Side-chain variants of a minibinder against UPF0235 protein K426_06500

The target is the alphaproteobacterial UPF0235 protein K426_06500: MTVWSQNGGDLVLSIRLTPGATKEEIGGVWTDEKGAQWLGARVRAVPEKGKANAALIALLAKRLDWPRSAISLESGDTNRLKRLRIKGGGELLSFARLSAIIKEQVEAS

The starting binder is: QSLRDMLLGMSEAELDRLISSLQSGFRRARSRTLREARAKAETEGEEGEAEVRAVARYARRIGRELQEALRLMREYWRRLKQ

Co-folded model of the target and the binder:
């Protein structure tokens, strides 16, 4: 039901992709009719020959600071509702998020 | 705010144990992730080896970021106790 799920050492991220946007961004949660949640993402690339998929992977790699080669499309090749697998991301990315949270809360004080 | 409230209730010994536990947890997570990457690489040849190296590099970066965050947390705790 959440936009993230853990599968062993990997994370699977549920994305609702908007191609052909004027600005690239990740944000917003969309809930479908079955109650599943999807994280919004916008890319400039047009939706042809995998260009939008490649742009999404690049955007995620940058935002997660994770290698592009470890991010792959699991489902939704021609569908705006996509699932991406992030290899080795489950446990390590949790520590990256914890570090960011600590730094933010210390700085906000 | 929740970090502040948690830290205010901690002694130095409790903070040391928390930091040590997080560092140990990270080392275990790194070892598991690298082991899994190496297992996958055995069926993928040269591309698999490159993937193992990439994961190792990013694990090292995450480790440095965690060490910095934990250092900042301890410094913050000291200020809260003064």
């Amino acid at each position: 039901m959440t936009v993230w799920s853990q599968n062993g050492g990997d994370l699977v991220l549920s994305i609702r992709l908007t191609p052909g946007a004027t600005k690239e961004e990740i944000g917003g949660v969309w809930t479908d009719e079955k109650g599943a949640q999807w994280l919004g993402a916008r890319v400039r690339a047009v939706p042809e020959k995998g260009k939008a998929n490649a742009a999404l992977i690049a955007l995620l790699a940058k935002r997660l600071d994770w290698p592009r080669s470890a991010i792959s499309l699991e489902s939704g090749d021609t569908n705006r509702l996509k699932r991406l697998r992030i290899k080795g991301g489950g446990e390590l990315l949790s520590f990256a998020r914890l570090s960011a949270i600590i730094k933010e809360q210390v700085e906000a004080s | 705010q929740s970090l502040r409230d948690m830290l205010l209730g901690m002694s130095e010994a409790e903070l040391d144990r928390l930091i040590s536990s997080l560092q140990s947890g990270f080392r275990r997570a790194r070892s598991r992730t690298l082991r899994e990457a190496r297992a996958k690489a055995e069926t993928e040849g040269e591309e698999g080896e490159a993937e193992v190296r990439a994961v190792a590099r990013y694990a090292r970066r995450i480790g440095r970021e965690l060490q910095e965050a934990l250092r900042l947390m301890r410094e913050y705790w000291r200020r809260l106790k003064q």

All structures and binding outcomes described here are computed predictions, not measurements.

The first design combines A29Q and R30V in binder helix 2, where A29 rests against target E91 and F95 and R30 grazes target L92. It comes out behind in the prediction, so the starting sequence remains the parent. The binder cannot be placed reliably on the target, leaving no contacts to show which mutation is responsible.

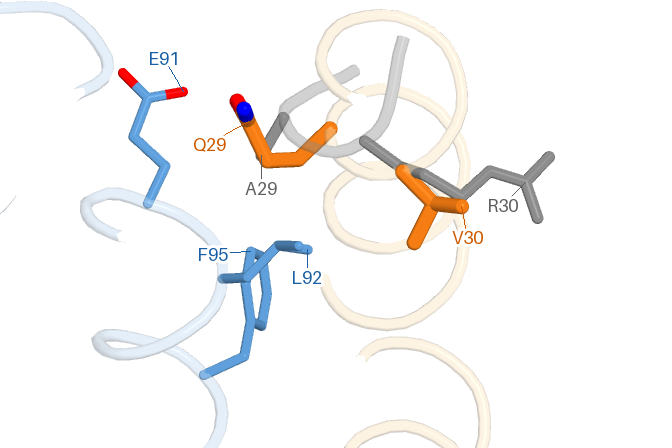
A29Q and R30V near target E91, L92 and F95, with old side chains gray, new ones orange and target residues blue. These views use one predicted model apiece and draw its polar contacts as dashes; some don't hold up in repeat predictions, and the text doesn't count them.

R30E and A37F alter the same helix, replacing the arginine that grazes target L92 and an alanine with no stable contact. Predicted affinity increases, and this design becomes the parent. E30 stays peripheral, whereas F37 lies against target W66, A70 and K87. Binder E51 and V55 also gain contact with target P67, and binder Y58 with target L93. The new ring plausibly covers exposed nonpolar surface, although this comparison cannot separate the two mutations.

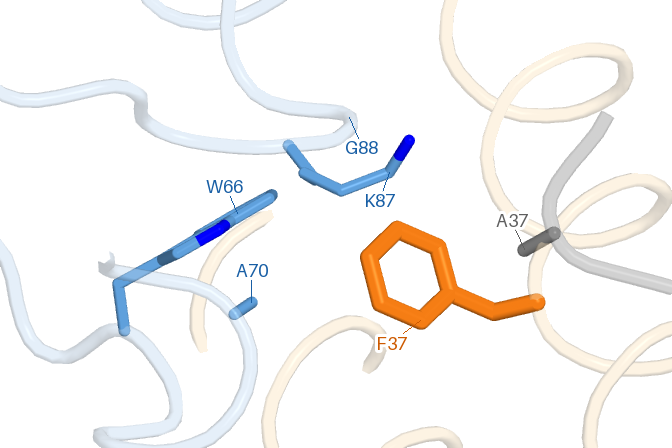
A37F with target W66, A70, K87 and G88.

In binder helix 3, A69S adds a hydroxyl to a side chain lying among target S99, I102 and K103. The prediction is essentially unchanged, and the parent stays. Serine keeps these neighbors and hydrogen bonds to the backbone of target S99, perhaps only repaying the cost of removing water from the hydroxyl.

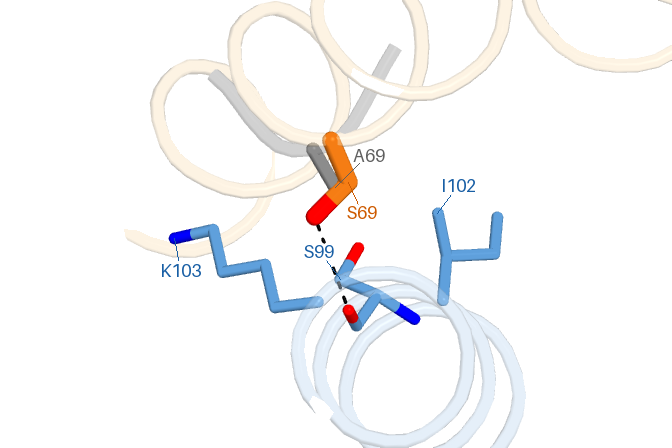
A69S among target S99, I102 and K103.

S2T changes a loop residue near the binder's amino terminus that brushes target Q105. The design is expected to bind about as well as the parent and is not retained. Threonine makes the same marginal contact, so its extra methyl group probably has little to rest on.

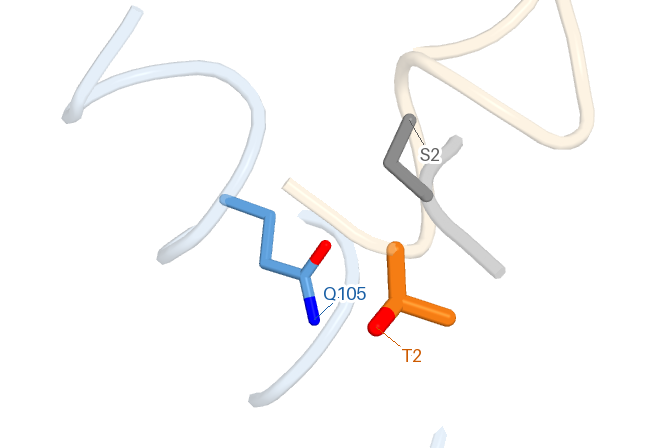
S2T beside target Q105.

Y76F removes the hydroxyl from a helix 3 tyrosine that lies against target V106 and S109 and hydrogen bonds to the latter. Predicted affinity holds steady, and the parent keeps tyrosine. Phenylalanine preserves the packing without the hydrogen bond, suggesting that the bond adds little.

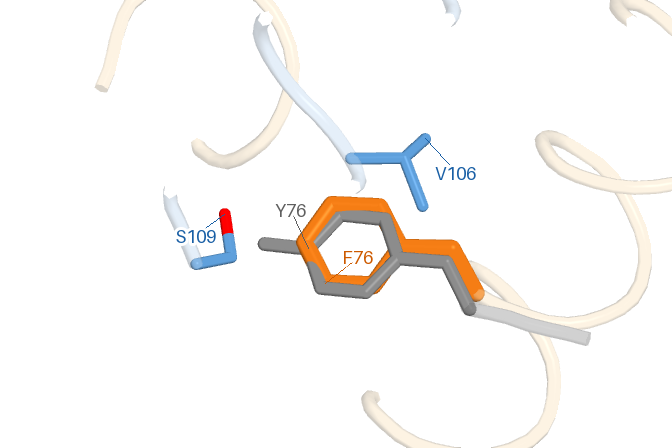
Y76F with target V106 and S109.

The next design pairs A29L, at the alanine against target E91 and F95, with E65I, at a helix 3 glutamate that skims target S99 and K103. It is expected to be a much weaker binder and is set aside. No dependable bound arrangement emerges. Leucine may crowd the site of the alanine, but losing a negative charge near target K103 could also matter.

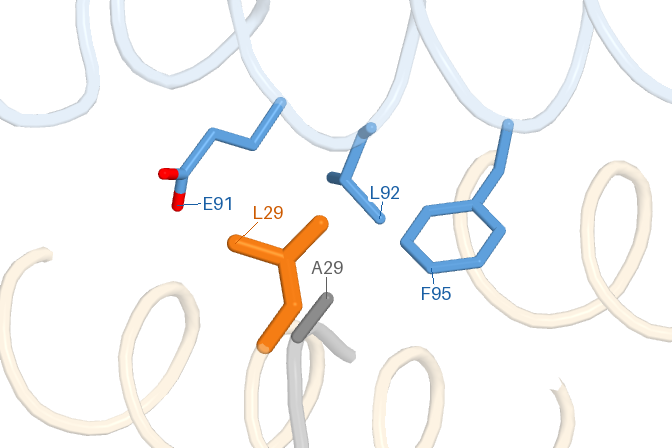
A29L near target E91, L92 and F95.

R61G removes the helix 3 side chain that forms a salt bridge with target D65. The design comes out level in the prediction, leaving the parent in place. Glycine makes no lasting contact, while binder E65 gains a salt bridge with target K103. One ion pair may compensate for the other, or the original may simply contribute little.

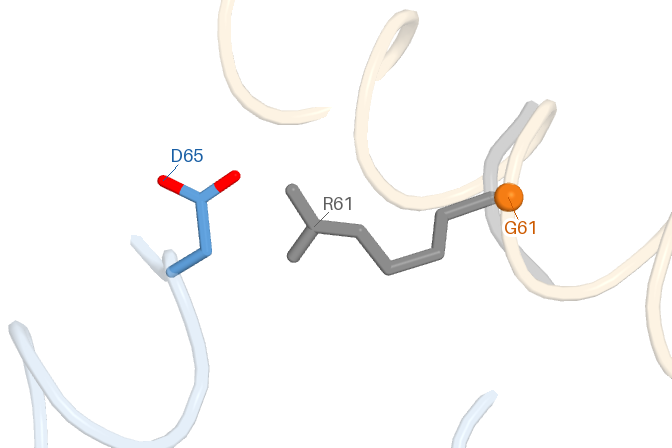
R61G opposite target D65.

Y58A truncates a helix 3 tyrosine that contacts target L64, D65, W66 and L93. Predicted affinity increases greatly, and the mutation is carried forward in a new parent. A58 touches only target W66, and a backbone hydrogen bond between binder L66 and target S99 is lost. The contacts alone do not explain the gain. One interpretation is that the ring is too bulky here, and that alanine lets the helix sit more comfortably against the target loop.

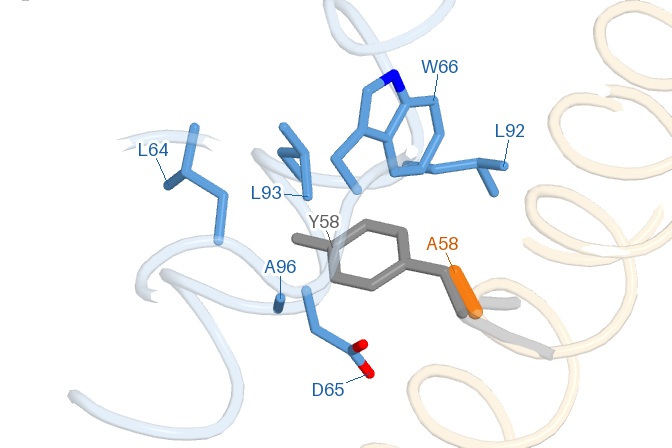
Y58A with target L64, D65, W66, L92, L93 and A96.

On this parent, A29L is combined with E68D. The alanine meets target E91 and F95, and the helix 3 glutamate lies along target K103. The design comes out behind in the prediction and is dropped. L29 keeps the same neighbors, D68 scarcely reaches target K103, and binder L66 regains its backbone hydrogen bond to target S99. Leucine adds bulk without new partners, which suggests crowding, though the shorter acid could share the blame.

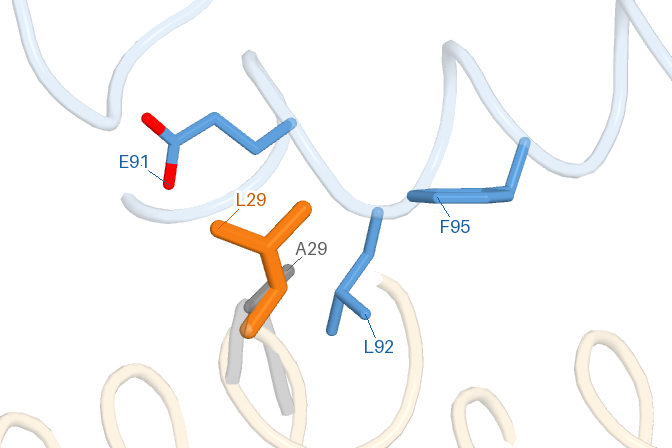
A29L beside target E91, L92 and F95.

L3V and F26D affect binder helices 1 and 2. L3 contacts target I102 and Q105, with a backbone hydrogen bond to Q105, while F26 covers target L92 and F95. Predicted affinity decreases sharply, and the parent stands. The modelled placement is too uncertain to assign contacts. A charged aspartate facing hydrophobic residues is a likely cause, but the valine's share is unknown.

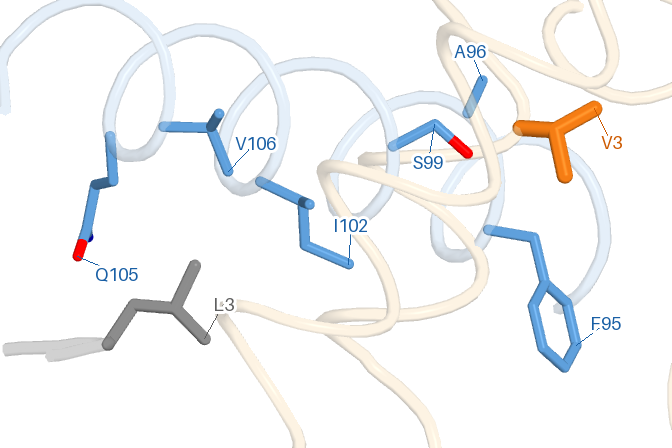
L3V, with the variant laid onto the parent's pose, near target F95, A96, S99, I102, Q105 and V106.

F37W enlarges the ring that meets target W66, A70, K87 and G88, and V55Q replaces a helix 3 valine against target W66 and P67. This design falls far behind in the prediction and is not kept. W37 contacts target S69, A70 and K87, and Q55 retains only target W66. Despite new contacts elsewhere, binder T33 loses target G88 and binder E51 loses target P67. Either larger side chain could be disturbing the fit around these target loops.

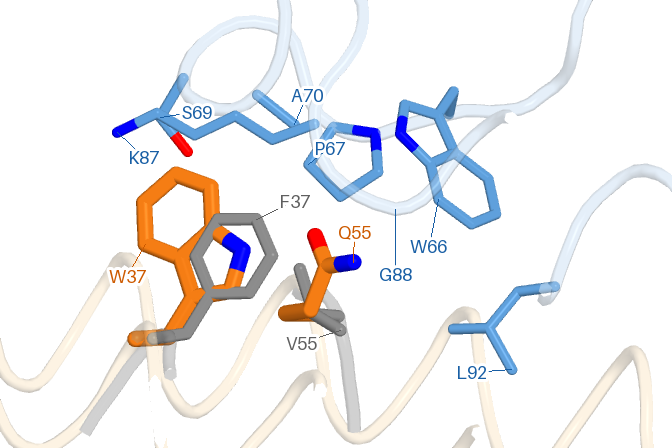
F37W and V55Q with target W66, P67, S69, A70, K87, G88 and L92.

A13E, at a helix 2 position with no consistent target contact, accompanies E68D, which shortens the glutamate alongside target K103. Predicted affinity is about the same, and neither mutation is adopted. E13 stays off the interface and D68 only brushes the lysine. Since aspartate appears tolerated, leucine is the likelier source of the earlier loss with A29L and E68D.

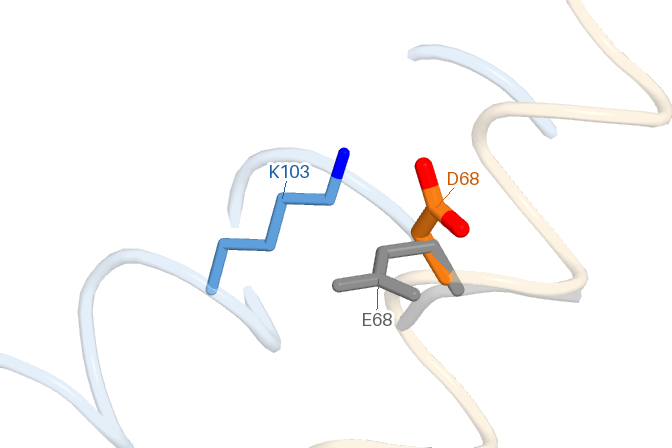
E68D beside target K103.

E30W and V55M enlarge, respectively, a residue at the fringe of target L92 and the valine against target W66 and P67. A much weaker binder is expected, so the parent is retained. W30 remains marginal and M55 keeps both partners, but binder T33 and F37 lose target G88, and binder E51 loses target P67. The resemblance to the V55Q design suggests that long side chains fit poorly at position 55, although neither design isolates that change.

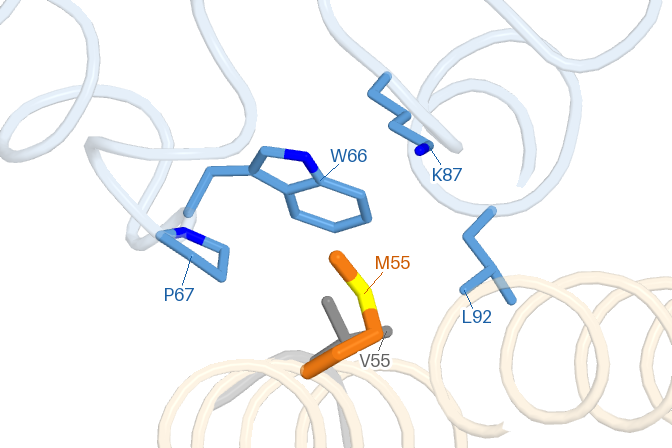
V55M with target W66, P67, K87 and L92.

E68R reverses the charge of the binder residue lying along target K103. The prediction hardly moves, and the parent keeps glutamate. Arginine makes no persistent target contact, which, together with the aspartate result, implies that this interaction is dispensable.

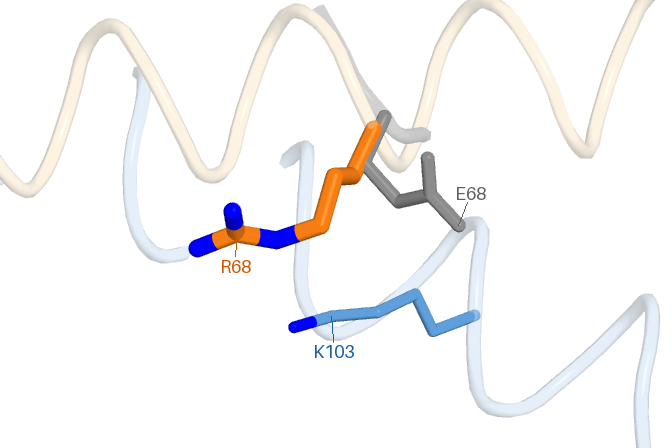
E68R near target K103.

L3I and L70F replace two binder leucines, the first against target I102 and Q105 and the second, in helix 3, just within reach of I102. The design ties with the parent in the prediction and is not carried forward. I3 keeps the leucine's contacts and adds target I101, while F70 settles against target I102. The extra contacts bring no evident benefit, perhaps because this part of the target helix is already adequately covered.

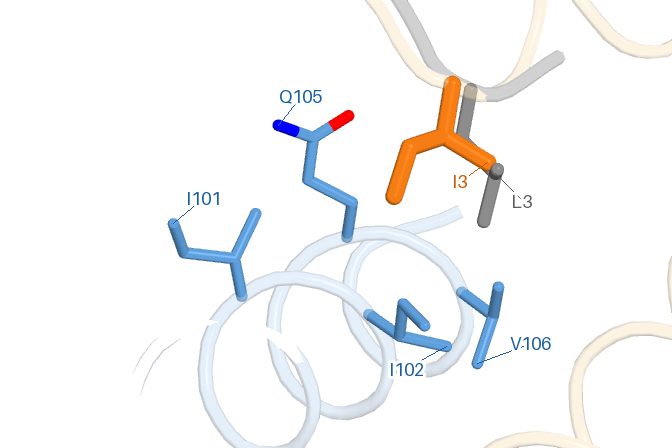
L3I with target I101, I102, Q105 and V106.

F37A, made alone, removes the ring from its place against target W66, A70, K87 and G88. Predicted affinity decreases, and phenylalanine stays. Alanine has no stable contact, binder E51 and V55 both lose target P67, and E51 also loses its hydrogen bond to target S69. This isolates a contribution from F37, which appears both to cover the target and to support neighboring contacts.

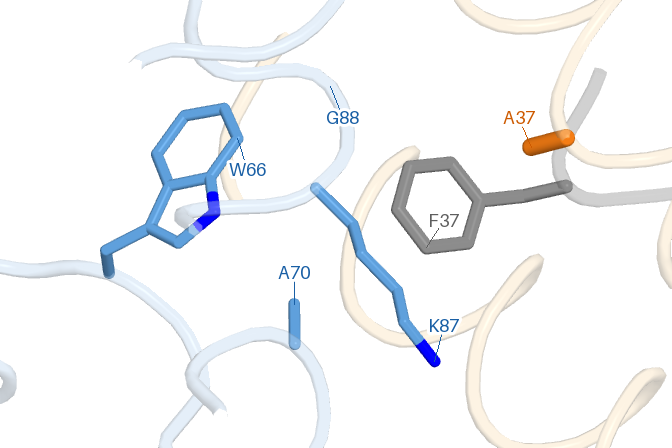
F37A with target W66, A70, K87 and G88.

L66I and M73L exchange hydrophobic helix 3 residues that contact target F95 and I102, respectively. Binding is expected to be similar, and the parent is unchanged. Both contacts survive and binder I66 also reaches target S99, while binder L3 loses its contact with target I102 and its hydrogen bond to target Q105. These gains and losses may roughly cancel.

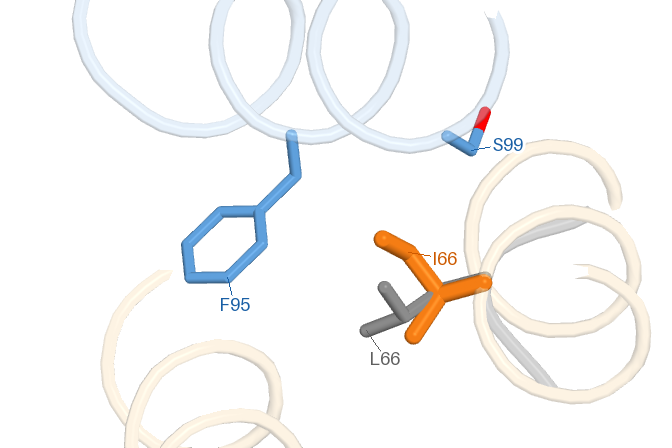
L66I beside target F95 and S99.

A58F puts an aromatic ring in place of the alanine touching target W66. The design comes out far behind in the prediction and is discarded. F58 contacts target L64, D65, W66, L92 and L93, but binder T33 and F37 lose target G88, binder R61 no longer lies against target D65, and binder K40 approaches the like-charged target K87. Since phenylalanine and tyrosine both fare much worse than alanine, ring bulk is a likelier problem than the tyrosine hydroxyl.

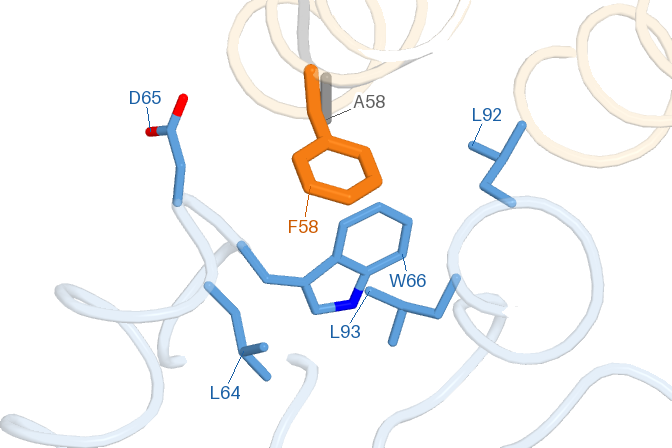
A58F with target L64, D65, W66, L92 and L93.

The best design of the series carries R30E, A37F and Y58A and is expected to be a much stronger binder than the start. Its sequence is: QSLRDMLLGMSEAELDRLISSLQSGFRRAESRTLREFRAKAETEGEEGEAEVRAVARAARRIGRELQEALRLMREYWRRLKQ

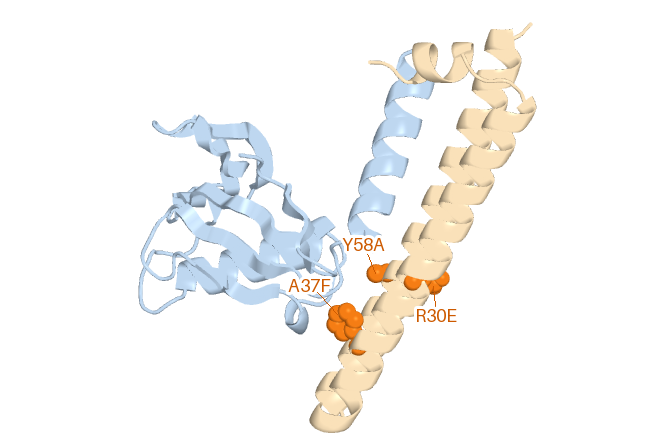
The final complex, with the target pale blue, the binder pale orange and the side chains from R30E, A37F and Y58A as orange spheres.

Against this target, the predictions favor a largely hydrophobic binder face with carefully matched side-chain sizes. The clearest preferences lie around target W66: phenylalanine at binder position 37 and alanine at 58, where an aromatic ring touches more of the target yet lowers predicted affinity. Paired mutations suggest, less firmly, keeping a compact valine at 55, alanine at 29, and phenylalanine at 26 over target L92 and F95.

Binder L3, I62, L66, A69, M73 and Y76 extend the modelled interface along the target from L92 to S109, and the conservative exchanges tried among them make little difference. Nor do the predictions depend much on the charged residues at binder positions 61 and 68, or on hydroxyl hydrogen bonds at 69 and 76. They disfavor a ring at 58 and loss of the ring at 37, and probably also longer side chains at 29 or 55 and a negative charge at 26.